The starting design is a 124-residue nanobody against a bacterial SinR family protein.

Target sequence: MSTLLISYDLNKPGQKYDDLYEKIKALGTWWHYLDSTWIVVSSLSPSQAFDRLKPALDDSDRVLVVDISGDSYSGWLPQKAWDWLRKHV

Starting nanobody: QVQLQESGGGLVQAGGSLRLSCTTSGFTSRNYIESWFRQAPGEEREFVGAIFSKWNYTDYADSVKGRFTISRDNAKNTFYLQMNSLKTEDTAVYYCAKAKDEGSMSAEDIDYYWGQGTQVTVSS

Computed backbone of the complex, before any changes:
């Protein structure tokens, strides 16, 4: 299992978010505390995860998937967000 | 004091429909996670579906997708579970649950306030 960070900029906001959200949630247990950034626990590689998201995207969109398993992190988030990160990252 | 009360449970034949209601009080957040869970005898409580108001999306367990729908009436502080095409395996105690939505995660990881439960029995 890997922990993946997914970050994006969508060029047509509002109209295709639902499909992308469904595909992200289908990757595994998920975390969404930032508008355009999700974290998911998945058995997939970043390349495989991106392939799963690609049908919800078009060539004007920008998306990055990064494996953050075991990495350091810091920031300002609600306590429940940190509890999840301690458990899964 | 935060309170949740389910209503609308009962006996229904397979293939039928039923709507559950959850009336809530004592919540002060602008955004909420409003969820339904169920528990059959001898089983662990399982997630059925949720509305996440902060990001304006829903999530459903695979076993109920396309048959169950969650909705909300803000004026009544009430959310609903519409259950269609019911099967005998849907027989369970159904619980409503609600939490603040400060950011979202998989519904099974959330600390909820819970209702008391309402029995749904689907006969063949």

Residues are numbered sequentially along each chain, not by an antibody scheme. The nanobody sits on the target through two loops. In CDR2, F52, W55 and Y57 cover a largely aromatic patch around target W30 and H32. In CDR3, S104 and S106 pair their backbones with a target strand, while D109 and D111 form salt bridges with target K87 and K80, respectively. Every structure and binding outcome here comes from prediction, not measurement.

## Round 1: positions 103 and 105

It would seem that swapping G to R at position 103 and M to Y at position 105 leaves predicted affinity far lower. G103 only grazes target H32 and Y33, while M105 nestles against target Y33, K80 and W84. The variant cannot be placed reliably, and either larger side chain might crowd the loop.

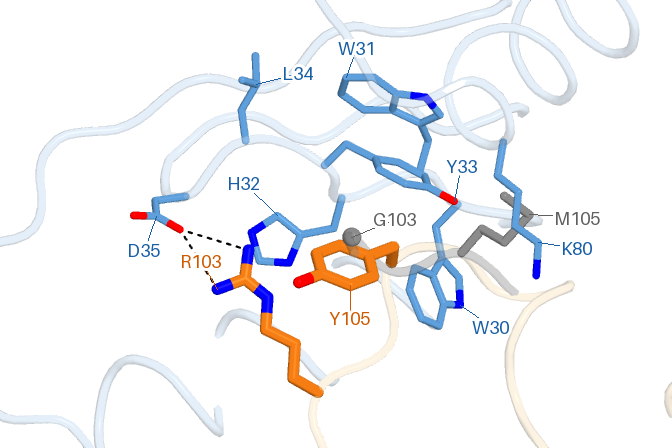
G to R at 103 and M to Y at 105, with old side chains gray, new ones orange and target residues, including H32, Y33 and K80, blue. Dashes in these pictures mark polar contacts in a single prediction; the text counts only contacts that most of the models share.

## Round 2: position 104

Carrying S to I at position 104, the nanobody is predicted to bind far more weakly than the starting design. S104 rests on target W30 and shares a backbone hydrogen bond with target H32. No dependable structure emerges, but branched isoleucine may not fit where the backbones meet.

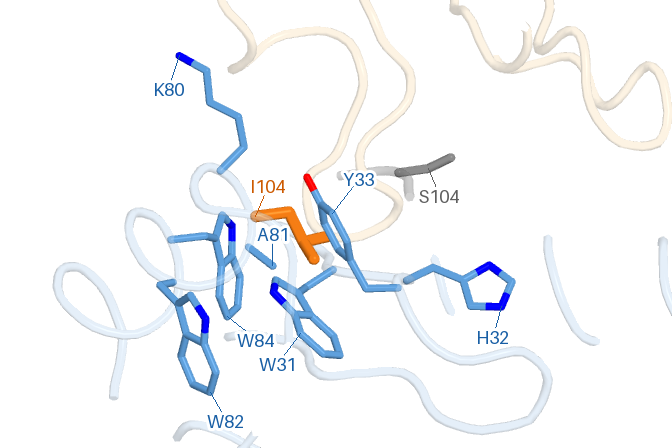
S to I at 104, overlaid on the earlier pose, with target H32, Y33 and W84.

## Round 3: position 104

With S to Y at position 104, the modelled complex appears far less stable than the starting one. An aromatic ring might seem a natural partner for target W30, yet the variant finds no convincing position. Space may matter more here than matching chemistry.

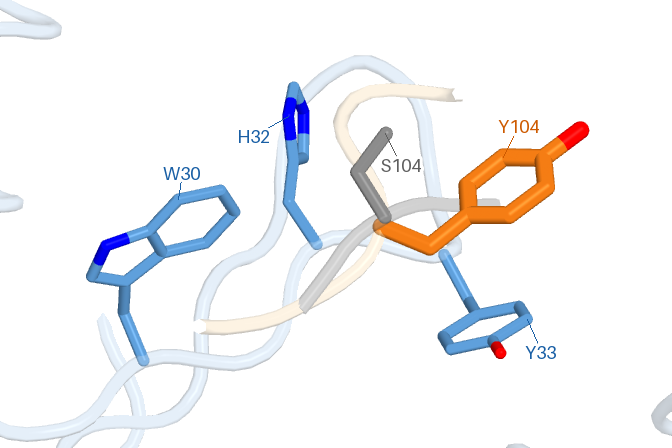
S to Y at 104, with target W30, H32 and Y33.

## Round 4: positions 104 and 109

Swapping S to A at position 104 and D to N at position 109 seems to leave computed affinity much lower. D109 hydrogen-bonds to target T29 and W84 and pairs with target K87, a salt bridge neutral asparagine cannot make. Alanine also removes a hydroxyl, and with the new contacts uncertain, neither swap can be singled out.

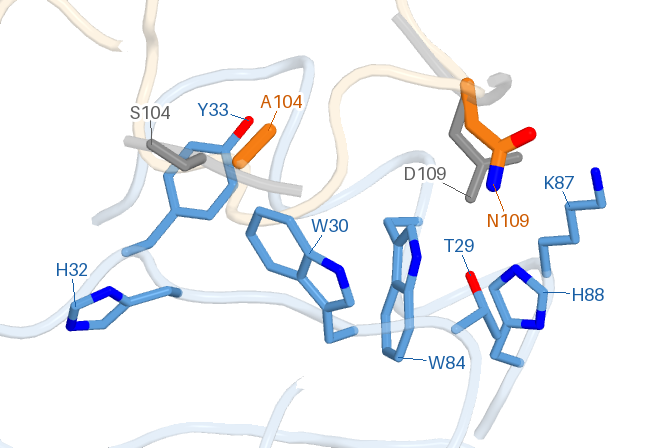
S to A at 104 and D to N at 109, overlaid on the earlier pose, with target W30, W84 and K87.

## Round 5: position 102

Carrying E to D at position 102, the nanobody is expected to be a far weaker binder than the starting design. E102 lies against target P78. Aspartate keeps the charge but is one carbon shorter, so it may fall short, though its placement is unresolved.

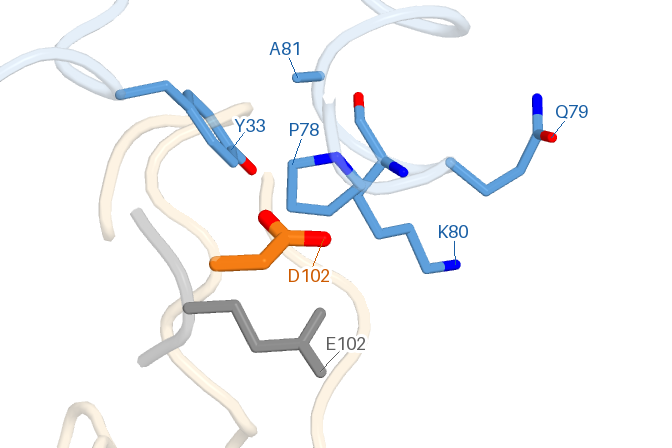
E to D at 102, overlaid on the earlier pose, with target P78 and K80.

## Round 6: positions 52 and 109

With F to Y at position 52 and D to E at position 109, the modelled complex appears far more stable than the starting one. Y52 rests on target W30 as phenylalanine does. E109 gives up packing against target W84, keeps the hydrogen bonds to target T29 and W84 and the salt bridge to target K87, and adds a hydrogen bond to target H88. Longer reach may help, but the swaps are not tested separately. Both carry forward in the best design so far.

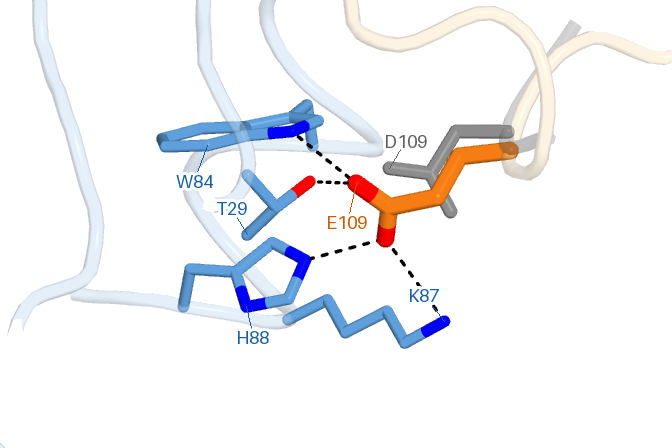
D to E at 109, with target T29, W84, K87 and H88.

## Round 7: position 58

It would seem that T to V at position 58 leaves predicted affinity far below that of the best design so far. T58 hydrogen-bonds to target K25 through its backbone, which valine could also do. The variant has no trustworthy pose, and the contacts do not explain the drop.

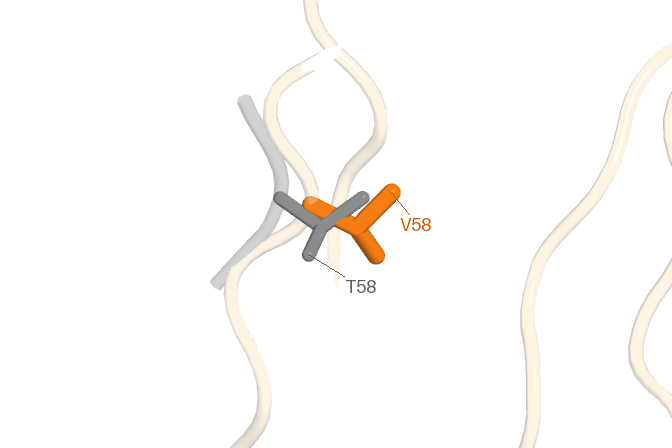
T to V at 58, overlaid on the earlier pose, with no target residue close enough to draw.

## Round 8: position 104

Carrying S to L at position 104, the nanobody is predicted to bind much more weakly than the best design so far. Like isoleucine and tyrosine, leucine yields no reliable placement, again suggesting little room beside target W30 and H32.

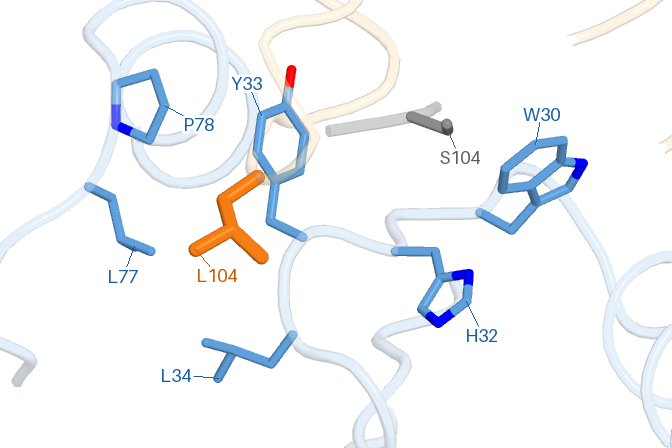
S to L at 104, overlaid on the earlier pose, with target W30, H32 and Y33.

## Round 9: position 100

With K to E at position 100, the modelled complex appears more stable than that of the best design so far. K100 makes no consistent contact, whereas the backbone of E100 hydrogen-bonds to target K80. Neighbouring binder residue D101 also gains packing and a hydrogen bond with target Y33. Reversing the charge may let the loop settle closer to the target's lysine. This swap is kept too.

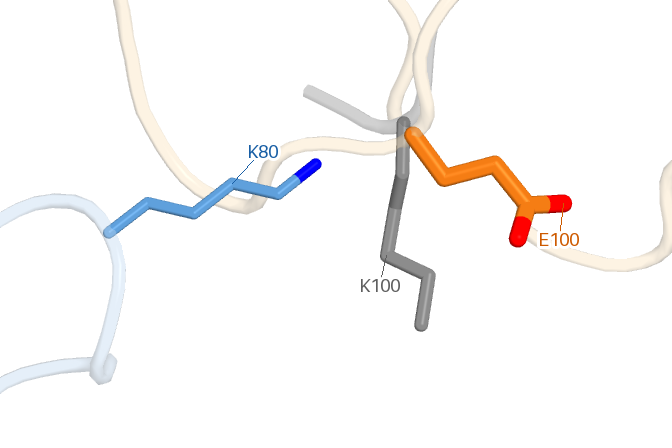
K to E at 100, with target K80.

## Round 10: positions 103 and 106

Swapping G to Y at position 103 and S to I at position 106 seems to leave computed affinity far lower. G103 brushes target H32 and Y33, while S106 lies against target T29 and hydrogen-bonds to target W30 through both backbone and side chain. The new geometry is uncertain, but added bulk or the missing hydroxyl could be responsible.

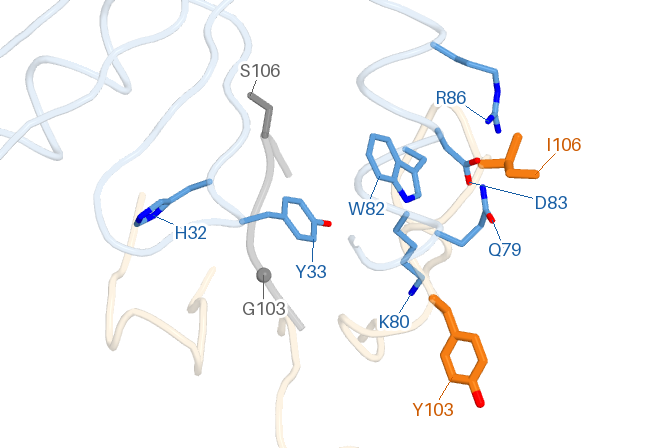
G to Y at 103 and S to I at 106, overlaid on the earlier pose, with target H32, Y33 and K80.

## Round 11: positions 59 and 99

Carrying D to Q at position 59 and A to P at position 99, the nanobody is expected to bind far more weakly than the best design so far. D59 touches target K25 near the like-charged target E22, and A99 skims target K80. Glutamine should ease that repulsion, but no credible pose results. Proline may distort CDR3, or the aspartate may be useful beside the lysine.

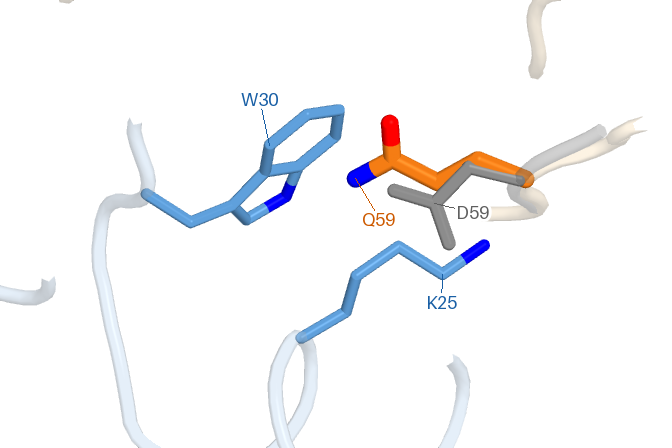
D to Q at 59, overlaid on the earlier pose, with target K25 and W30.

## Round 12: positions 52 and 104

With Y to S at position 52 and S to N at position 104, the modelled complex appears much less stable. Both original residues lean on target W30, and their replacements cannot be located with confidence. Losing a ring at one site or adding bulk at the other could spoil the fit.

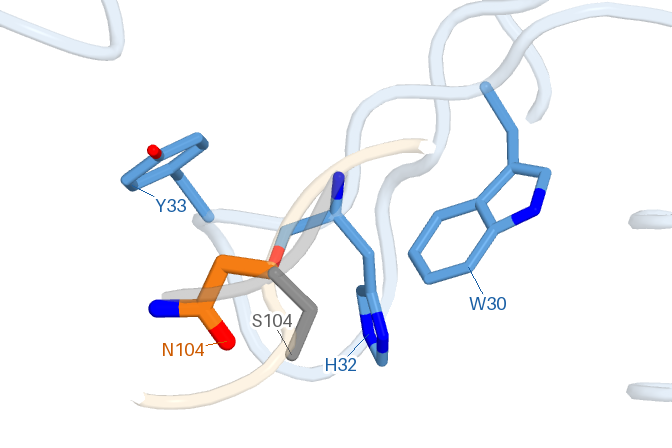
S to N at 104, with target W30, H32 and Y33.

## Round 13: position 102

It would seem that E to D at position 102, now made in the best design so far, again leaves predicted affinity far lower. The pose is once more unresolved. The same result in two backgrounds suggests that glutamate's reach toward target P78 matters beyond its charge.

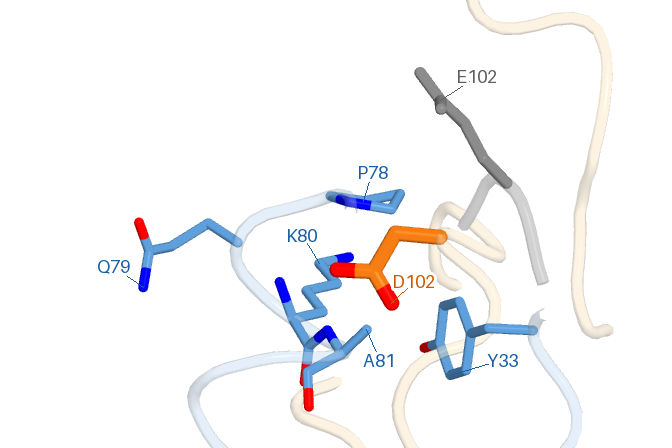
E to D at 102, overlaid on the earlier pose, with target Y33, P78 and K80.

## Round 14: positions 55 and 57

Carrying W to Y at position 55 and Y to F at position 57, the nanobody is predicted to be a far weaker binder. W55 spans target H32, Y33, L34 and D35. The smaller Y55 gains a hydrogen bond to target D35 but loses target Y33 and L34. F57 still meets target Y21 and W38, but loses target W30 and trades the hydrogen bond to target H32 for packing. Binder D59 and S106 also stop packing against target K25 and W30, respectively. Aromatic character alone seems insufficient for this pair.

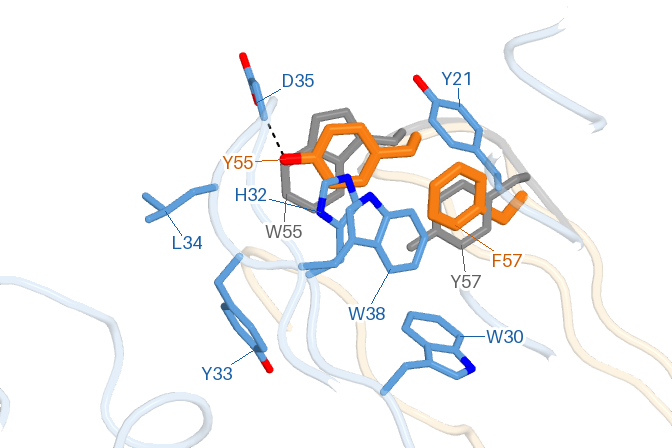
W to Y at 55 and Y to F at 57, with target Y21, W30, H32, D35 and W38.

## Round 15: position 55

With W to I at position 55, the modelled complex appears far less stable than that of the best design so far. No clear pose emerges, and compact isoleucine probably cannot cover target H32 through D35 as tryptophan's broad rings do.

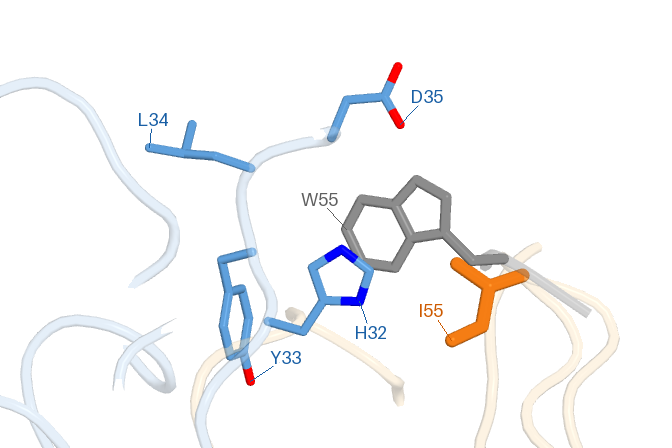
W to I at 55, overlaid on the earlier pose, with target H32 through D35.

## Round 16: positions 57 and 106

Swapping Y to N at position 57 and S to I at position 106 seems to leave computed affinity much lower. This removes both the ring lying against target Y21, W30 and W38 and the serine hydroxyl beside target W30. Either loss could matter, and the new contacts are unknown.

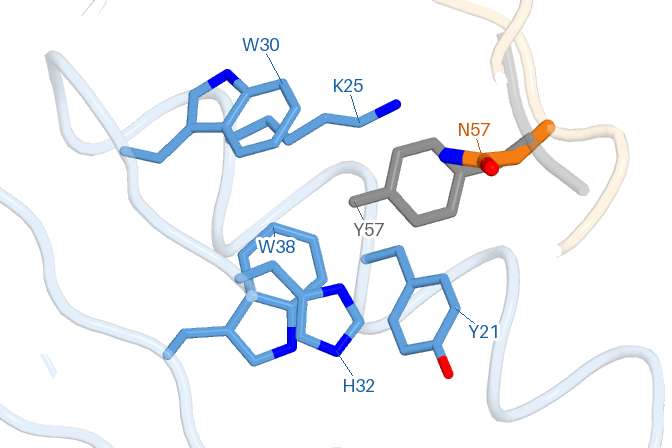
Y to N at 57, overlaid on the earlier pose, with target Y21, W30 and W38.

## Round 17: positions 55 and 106

Carrying W to M at position 55 and S to M at position 106, the nanobody is expected to bind far more weakly. Its placement is uncertain, but flexible methionine offers neither a flat face for target H32 through D35 nor a hydroxyl for target W30, and either lack may count.

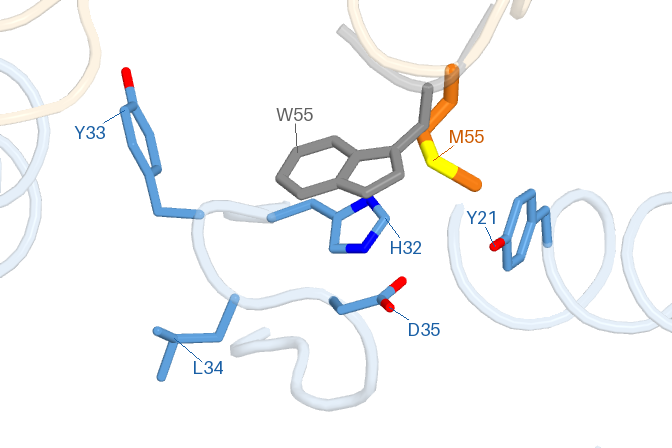
W to M at 55, overlaid on the earlier pose, with target H32 through D35.

## Round 18: positions 52 and 55

With Y to N at position 52 and W to I at position 55, the modelled complex appears far less stable. The rings covering target W30 and H32 through D35 are gone, and no dependable pose remains. I55 is already costly alone, so the effect of N52 is unclear.

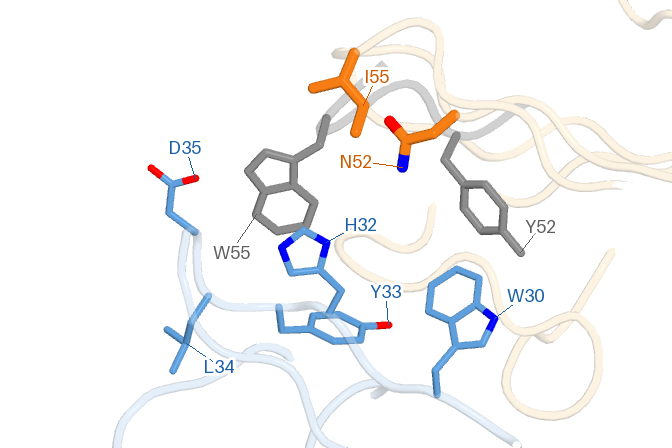
Y to N at 52 and W to I at 55, overlaid on the earlier pose, with target W30 and H32 through D35.

## The best design and what the target wants

The best design overall comes from round 9 and is predicted to bind far more strongly than the start. It carries F to Y at position 52, K to E at position 100 and D to E at position 109.

Final sequence: QVQLQESGGGLVQAGGSLRLSCTTSGFTSRNYIESWFRQAPGEEREFVGAIYSKWNYTDYADSVKGRFTISRDNAKNTFYLQMNSLKTEDTAVYYCAKAEDEGSMSAEEIDYYWGQGTQVTVSS

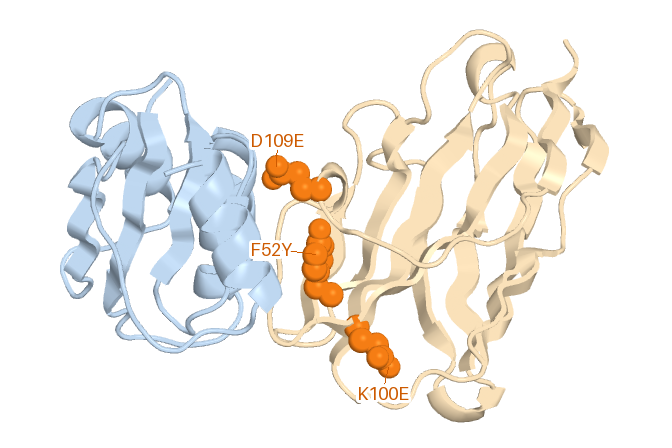
The final complex, with the target pale blue, the nanobody pale orange and the side chains that differ from the start as orange spheres.

In CDR2, the predictions favor large aromatics: Y52 against target W30, W55 across target H32 through D35, and Y57 packing among target Y21, W30 and W38 while hydrogen-bonding to target H32. In CDR3, they favor small serines at 104 and 106 along the target strand, with M105 against target Y33, K80 and W84. Around these they favor glutamates: E100 near target K80, E102 against target P78, and E109 reaching target K87 and H88.

The predictions argue against bulk at binder position 104, a shorter acid at 102, isoleucine at 55 and valine at 58. Preferences at 52, 57, 103, 105, 106 and 109 are less certain, because those positions change only in paired swaps.